Side-chain recognition between a minibinder and a putative acetyltransferase

The target was a putative acetyltransferase from Bacillota.

Target sequence: MIRKATIADVGRMAEIIVYNNRKYYYPIFKDIEYSFQEFNVLSVAEQYRMDENFLKNTYLFQDTVVKGFICVIDQEVKKLYVDSFFQNEGIGQQLLLFAINNMKASHLWVLEKNKGAIRFYERYGFHLDGERAFEEGTTEVLLHMVRL

Starting minibinder sequence: SSNLTPSEKLKTLANMFLEGHRRLEEAIKEGDEKKKEKAEFMIKRIRRQMKDVAKEMAKSEKLKREYEEIVEEYEGIGRKVLKEVWKEMEEELQ

Computed backbone of the complex, before any changes:
């Protein structure tokens, strides 16, 4: 069910993150040009294809299709995305526990307005440490969370 | 919580623009095309956010005056971009 990403997976991973961005992040950032033009499947897939460090540090949840992925670099959860069509099937939990147990995932950044994600990470032992930043190119706030 | 006023958002974005421009200049000097493209993308995204804030500030005379005061707080490219953003916003409202 959980397996390492390969270059053959970049298109599907791009579909997942681009759709998630449009559905969940566009309402926060409110930037149509970014979400619906600049951030697109082809450009994201090309970015991933060329990013060896991303690929070697990324794991997928797959049964009938690839349904989610997680990337952990230097113990930081850089990305955790689940295809929204398959949400509430425990996929995010399985990916996060895999990262905690096998990749020593111990910290991450999450949008302040993404209350659902914050609650999710809190269930798995992450807590806010007071560090804040802006999402690059916006005034939307990222909060740092750590796991001991 | 991020309870920034429109004026606080504008100043934050203006400061981000200055940093994006610095990164762009550095990338050009280094001949690093990948770094240049990232900086250009960042600057483009920042300018759109600035225009959205300018549209909000144009809704009242108080906020319009605050925009003008912020323009005067900056020099060089920071002042230039703030003036350009306001002009572009006005042209779109016509």
């Amino acid at each position: 069910m959980i397996r390492k990403a390969t270059i053959a997976d970049v298109g599907r991973m791009a579909e997942i993150i681009v759709y998630n961005n449009r559905k969940y992040y566009y309402p926060i950032f409110k930037d149509i040009e970014y979400s619906f033009q600049e951030f697109n499947v082809l450009s994201v897939a090309e970015q991933y294809r060329m990013d060896e460090n991303f690929l070697k540090n990324t794991y997928l949840f797959q049964d009938t299709v690839v349904k989610g992925f997680i990337c952990v670099i230097d113990q930081e959860v850089k990305k955790l995305y689940v295809d929204s069509f398959f949400q509430n099937e425990g996929i995010g939990q399985q990916l996060l526990l895999f990262a905690i147990n096998n990749m020593k995932a111990s910290h991450l950044w999450v949008l302040e307005k993404n209350k659902g994600a914050i609650r999710f990470y809190e269930r798995y032992g992450f807590h806010l440490d007071g560090e804040r930043a802006f999402e690059e190119g916006t005034t939307e706030v990222l909060l740092h969370m750590v796991r001991l | 919580s991020s309870n920034l006023t429109p004026s606080e958002k504008l100043k934050t974005l203006a400061n981000m623009f200055l940093e994006g421009h610095r990164r762009l200049e550095e990338a050009i000097k280094e001949g690093d095309e990948k770094k240049k493209e990232k900086a250009e993308f960042m600057i483009k995204r920042i300018r759109r956010q600035m225009k959205d804030v300018a549209k909000e500030m144009a809704k009242s005379e108080k906020l319009k005056r605050e925009y003008e005061e912020i323009v005067e707080e900056y020099e060089g490219i920071g002042r230039k971009v703030l003036k350009e953003v306001w002009k572009e916003m006005e042209e779109e409202l016509q």

Every structure and binding outcome described here came from prediction, and none was measured.

Mutant 1. In simulations of the complex, the M42->L variant was predicted to bind far less favorably than the starting design. M42, in the binder's second helix, had rested against target E136, whereas the leucine variant could not be placed reliably on the target. Leucine is similarly nonpolar, though branched and less flexible, and the original contact did not explain so large a loss. The starting design remained the running best.

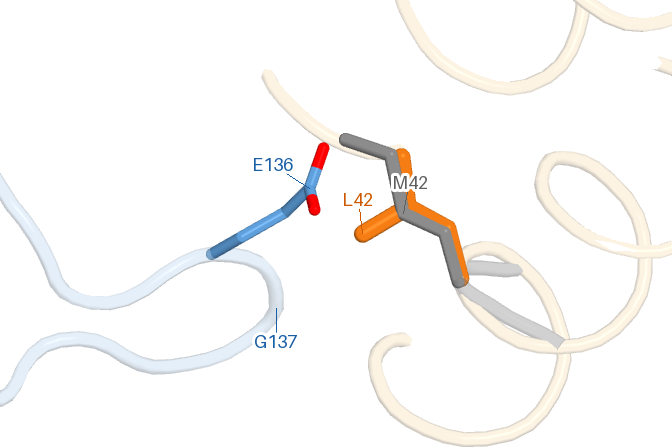
M42->L laid onto the earlier design's pose near target E136 and G137, with the old side chain gray, the new one orange and target residues blue. Dashes in these pictures mark polar contacts in a single prediction; only those that persist from model to model count as bonds in the text.

Mutant 2. Scoring S1->H suggested poorer predicted binding to the target. S1, at the tip of the binder's N-terminal loop, had only grazed target E112 and R132, and with histidine the binding arrangement became uncertain. The larger ring may have been awkward to accommodate, although so marginal a contact offered little explanation.

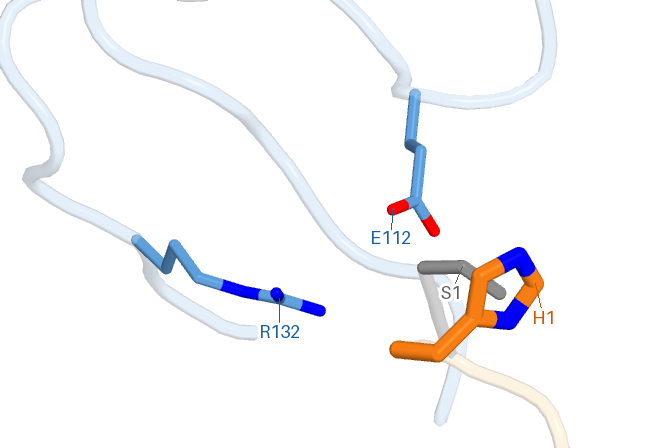
S1->H beside target E112 and R132.

Mutant 3. In the L4->E/I46->V variant, the predicted interaction was greatly weakened. Binder L4, in the N-terminal loop, had lain against target F134, and I46 in the second helix against target G137. No dependable complex emerged for the mutant. Placing a carboxylate against an aromatic ring was a plausible cost, but its effect could not be separated from the shortening at position 46.

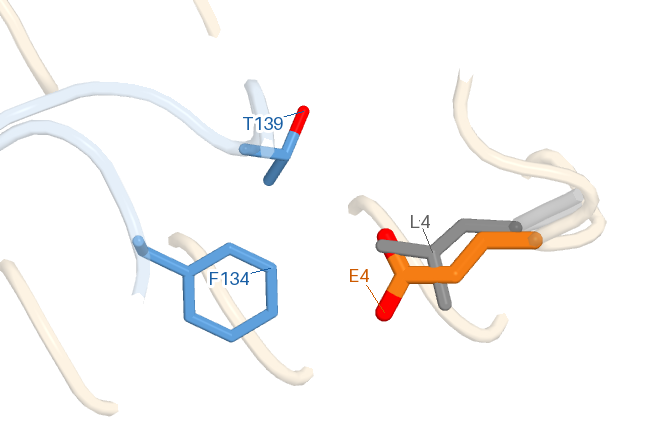
L4->E beside target F134 and T139.

Mutant 4. The I46->S variant was predicted to bind more favorably than the running best. Serine kept the contact that isoleucine had made with target G137 and added a hydrogen bond between the two backbones. Glycine has no side chain, so a small residue opposite it probably let the main chains approach. Binder R45 gained a salt bridge to target D31 but lost its hydrogen bond to the E136 backbone, while binder F41 lost contact with target E38. This mutant became the running best.

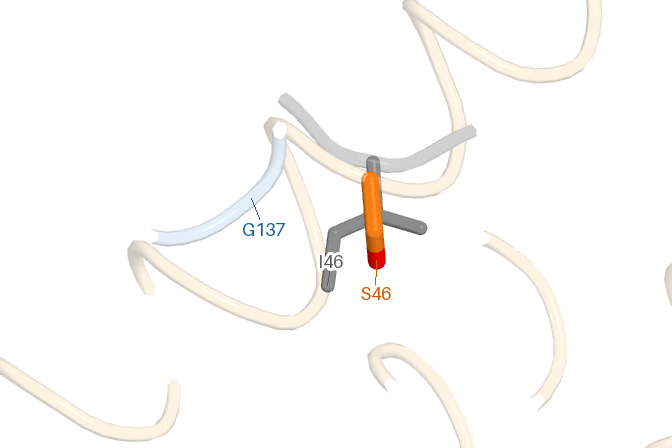
I46->S beside target G137.

Mutant 5. Scoring M42->L/K44->R suggested better binding in the modelled complex. Both second-helix positions kept their partners: L42 lay against target E136, and R44 formed a salt bridge with target E38. Binder R45 gained contact with target F29, while binder S46 lost its packing against G137. Arginine's broad guanidinium group may have suited the glutamate, but neither mutation could be credited alone. Leucine had fared badly in the starting design, so its effect apparently depended on its neighbors. Both mutations were carried forward.

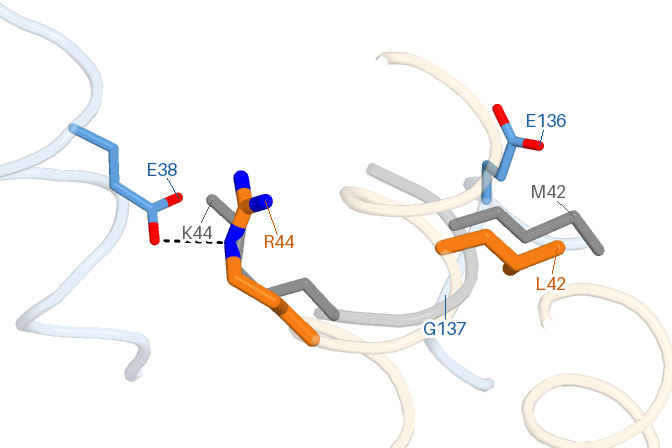
M42->L/K44->R with target E38, E136 and G137.

Mutant 6. In the L42->V/Y67->F variant, the modelled interaction was essentially preserved. Valine still reached target E136, and binder S46 again nestled against target G137. Position 67, in the binder's third helix, made no lasting target contact with or without its hydroxyl group. A smaller nonpolar residue thus seemed acceptable at position 42, but the running best was unchanged.

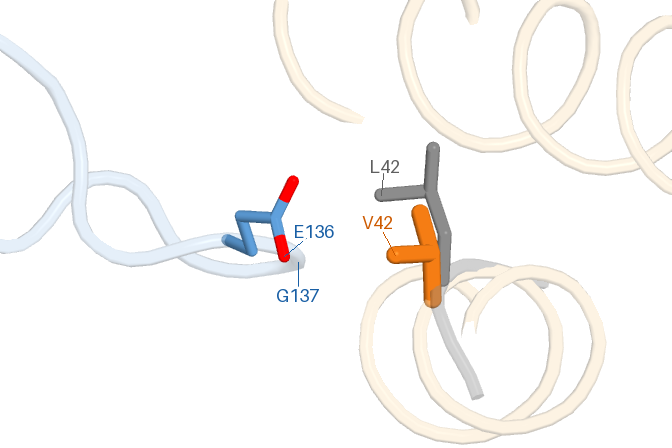
L42->V beside target E136 and G137.

Mutant 7. From simulations, the L42->N variant was expected to bind less favorably than the running best. Leucine had pressed against target E136, whereas asparagine only brushed E136 and G137. Binder R45 recovered its hydrogen bond to the E136 backbone and lost contact with target F29. Even a glutamate offers nonpolar surface along its methylene groups, and the polar amide probably covered this less well.

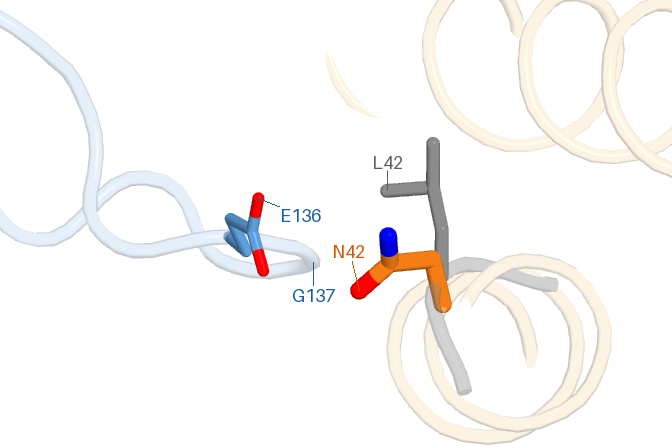
L42->N beside target E136 and G137.

Mutant 8. Scoring L13->F/R23->K suggested much poorer predicted binding. Both positions lay in the binder's first helix, where L13 had fitted against target T138 and T139 and R23 had formed a salt bridge with target E136. The mutant had no well-defined position on the target. Either the bulkier ring or the shorter cation could have been responsible, and this pair alone did not distinguish them.

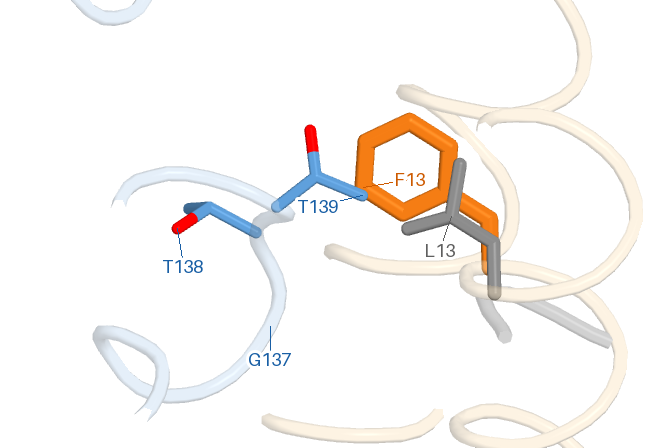
L13->F with target G137, T138 and T139.

Mutant 9. In the K9->I/Q49->L variant, the computed interaction was severely weakened, leaving no trustworthy model of the complex. K9 in the binder's first helix had lain along target T139. Q49 in the second had touched target T138 and hydrogen-bonded to the backbone of target F29. Leucine cannot make that side-chain bond, and branched isoleucine may not have followed lysine's path, but the two costs were not separated.

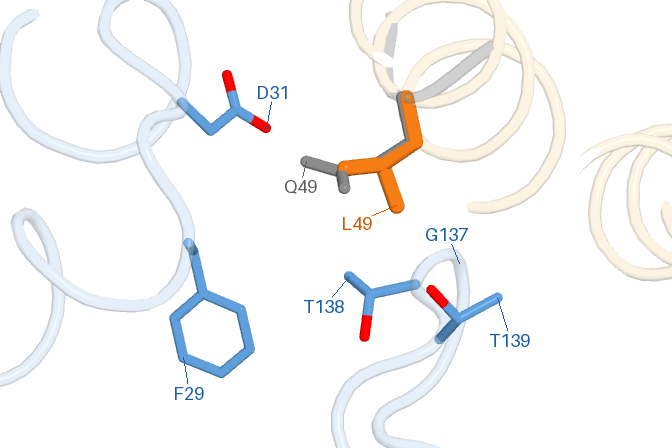
Q49->L laid onto the earlier design's pose, with target F29, D31 and G137 to T139.

Mutant 10. In the simulated complex, the L42->H variant was computed to bind less favorably than the running best. Histidine retained leucine's contact with target E136 and added a hydrogen bond to it, while binder R45 regained its bond to the E136 backbone. These contacts did not account for the decline. Possibly the new bonds failed to repay the cost of stripping water from the polar groups.

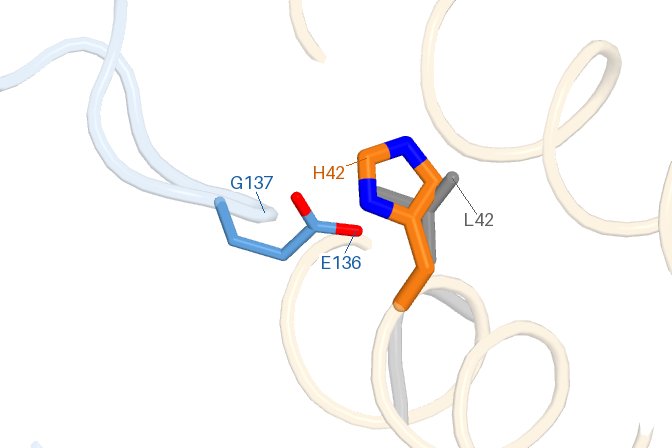
L42->H beside target E136 and G137.

Mutant 11. Scoring L13->F alone suggested far poorer predicted binding. Leucine's fit against target T138 and T139 gave way to a complex that could not be modelled with confidence. This mutation was therefore sufficient for a loss like that of mutant 8. Since both residues are hydrophobic, the likely difficulty was shape, with too little room for a rigid ring against the target loop.

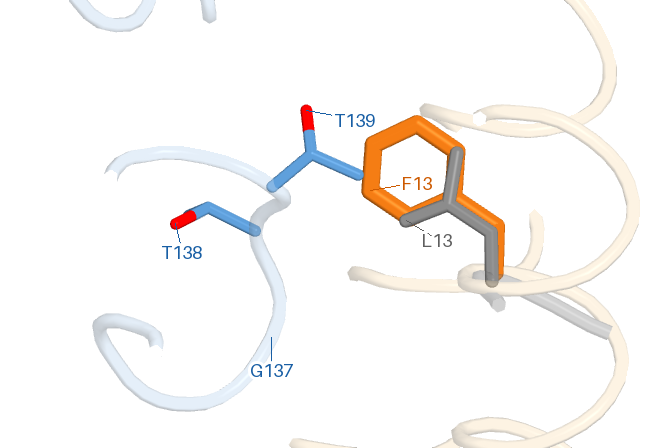
L13->F as a single mutation, with target G137, T138 and T139.

Mutant 12. In the F41->K variant, the predicted interaction was much weaker. F41 in the binder's second helix had leaned on target Y34, and no reliable binding arrangement was found with lysine. Although target E38 and E136 were nearby, a flexible cation apparently could not replace the broad nonpolar face presented to the tyrosine.

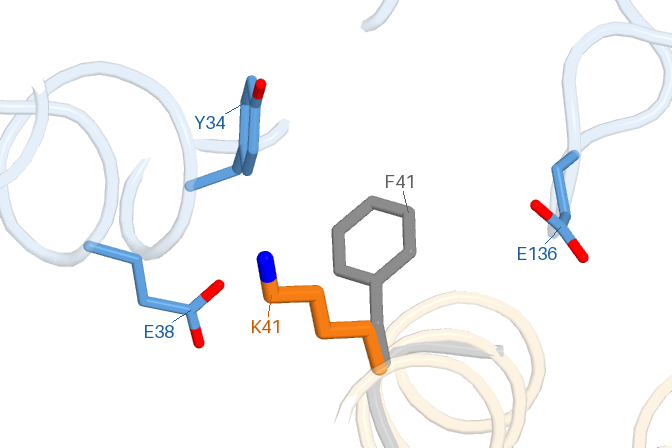
F41->K laid onto the earlier design's pose, with target Y34, E38 and E136.

Mutant 13. In simulations, the R23->K variant was predicted to bind about as favorably as the running best. Lysine lost arginine's salt bridge to target E136 and found no steady partner, while binder F41 came into contact with E136. The bridge thus appeared dispensable, perhaps because it was exposed to water or because the new contact compensated. This further implicated L13->F in mutant 8. The running best kept R23.

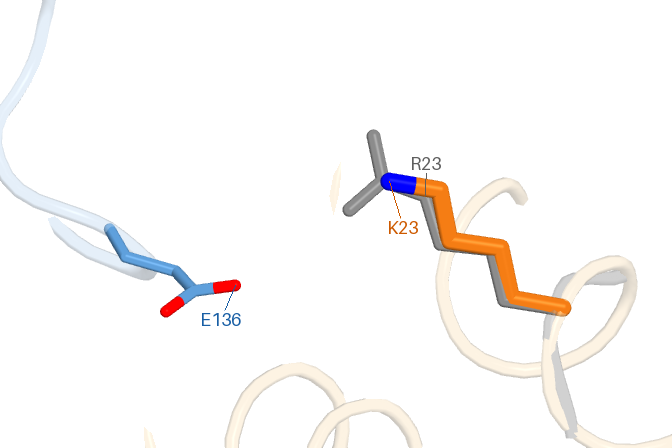
R23->K beside target E136.

Mutant 14. Scoring D52->I suggested better predicted binding to the target. The aspartate, in the binder's second helix, had scarcely reached target K30 despite their opposite charges, whereas isoleucine settled against it. Lysine's long hydrocarbon stem probably offered a useful surface to the nonpolar side chain. Binder R45 also regained its hydrogen bond to the target's E136 backbone, giving up its contact with F29 and its salt bridge to D31. This mutant became the running best.

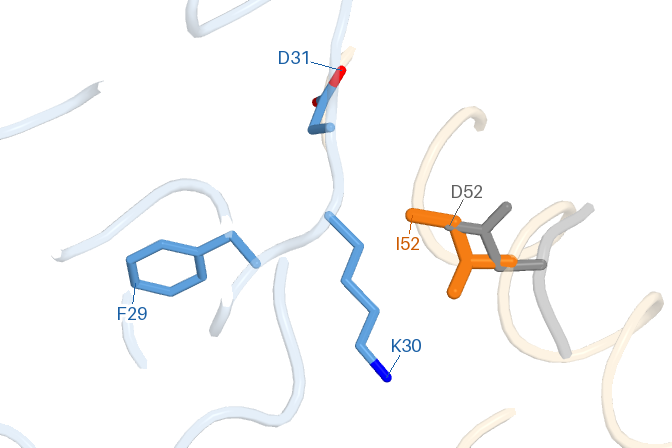
D52->I with target F29, K30 and D31.

Mutant 15. In the S1->A/L4->V variant, the modelled interaction was weakened. In the binder's N-terminal loop, S1 had made glancing contact with target E112, and L4 had rested on target F134 and T139. Neither replacement held a steady contact. Valine's shorter reach seemed the likelier cause, because leucine had made the more substantial contact, but neither mutation was tested alone.

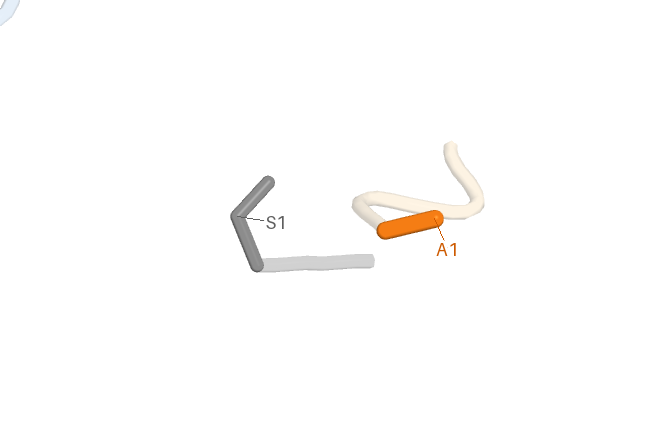
S1->A with the old binder laid onto the new pose and no target residue close enough to be drawn.

Mutant 16. The R44->L variant was predicted to bind less favorably than the running best. Arginine had formed a salt bridge with target E38, which the shorter, uncharged leucine hardly touched. Both lysine and arginine had made this bridge, so a long positive side chain appeared to be what position 44 needed.

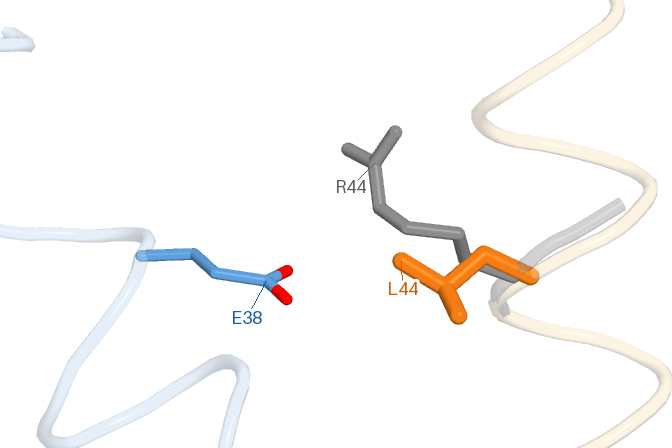
R44->L beside target E38.

Mutant 17. Scoring R45->H/R48->T suggested far poorer predicted binding, and the mutant could not be positioned with confidence. Binder R45 had formed a salt bridge with target E135, hydrogen-bonded to the E136 backbone and lain against G137 and T138. Binder R48, a turn further along the second helix, had paired with target D31, E33 and E38. The shorter, largely neutral replacements probably could not sustain this network, although their individual shares remained unknown.

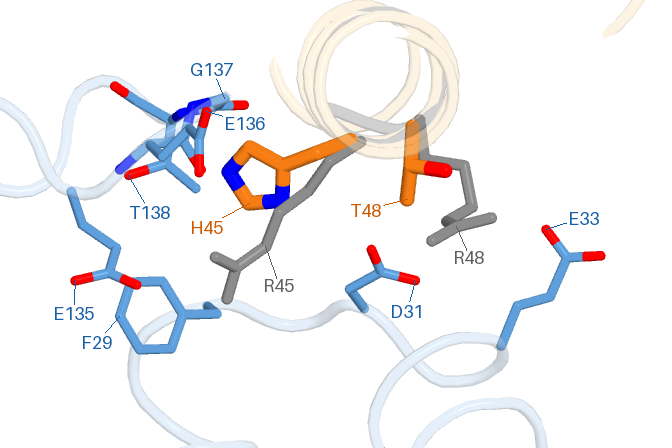
R45->H/R48->T laid onto the earlier design's pose, with target F29, D31, E33 and E135 to T138.

The best design overall was mutant 14, which carried M42->L/K44->R/I46->S/D52->I and was predicted to bind far better than the starting design.

Final sequence: SSNLTPSEKLKTLANMFLEGHRRLEEAIKEGDEKKKEKAEFLIRRSRRQMKIVAKEMAKSEKLKREYEEIVEEYEGIGRKVLKEVWKEMEEELQ

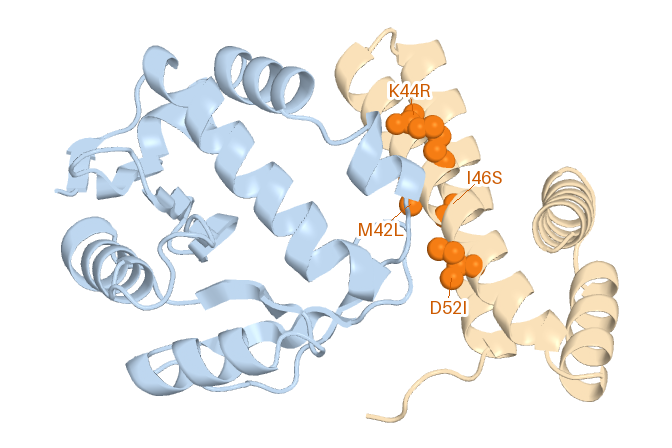
The whole final complex, with the target pale blue, the binder pale orange and the side chains that differ from the start shown as orange spheres.

Taken together, the predictions favored a binder that fitted closely around the target segment from F134 to T139. Binder L4, K9, T12, L13 and M16 covered it, with leucine strongly preferred to phenylalanine at position 13. A small serine at binder position 46 accompanied a backbone hydrogen bond to target G137. With S46 and R44 present, binder position 42 did better with leucine or valine against target E136 than with asparagine or histidine.

Toward the target segment from F29 to E38, the predictions favored an aromatic residue at binder position 41 against Y34 and a nonpolar one at position 52 against K30. Long cations at binder positions 44, 45 and 48 met the acidic residues of both segments, and binder Q49 bonded to the target backbone, although positions 45, 48 and 49 were changed only in double mutants. Changes to avoid were added bulk at position 13, lysine in place of F41, loss of the interface arginines of the second helix and, less certainly, a shorter or charged residue at position 4.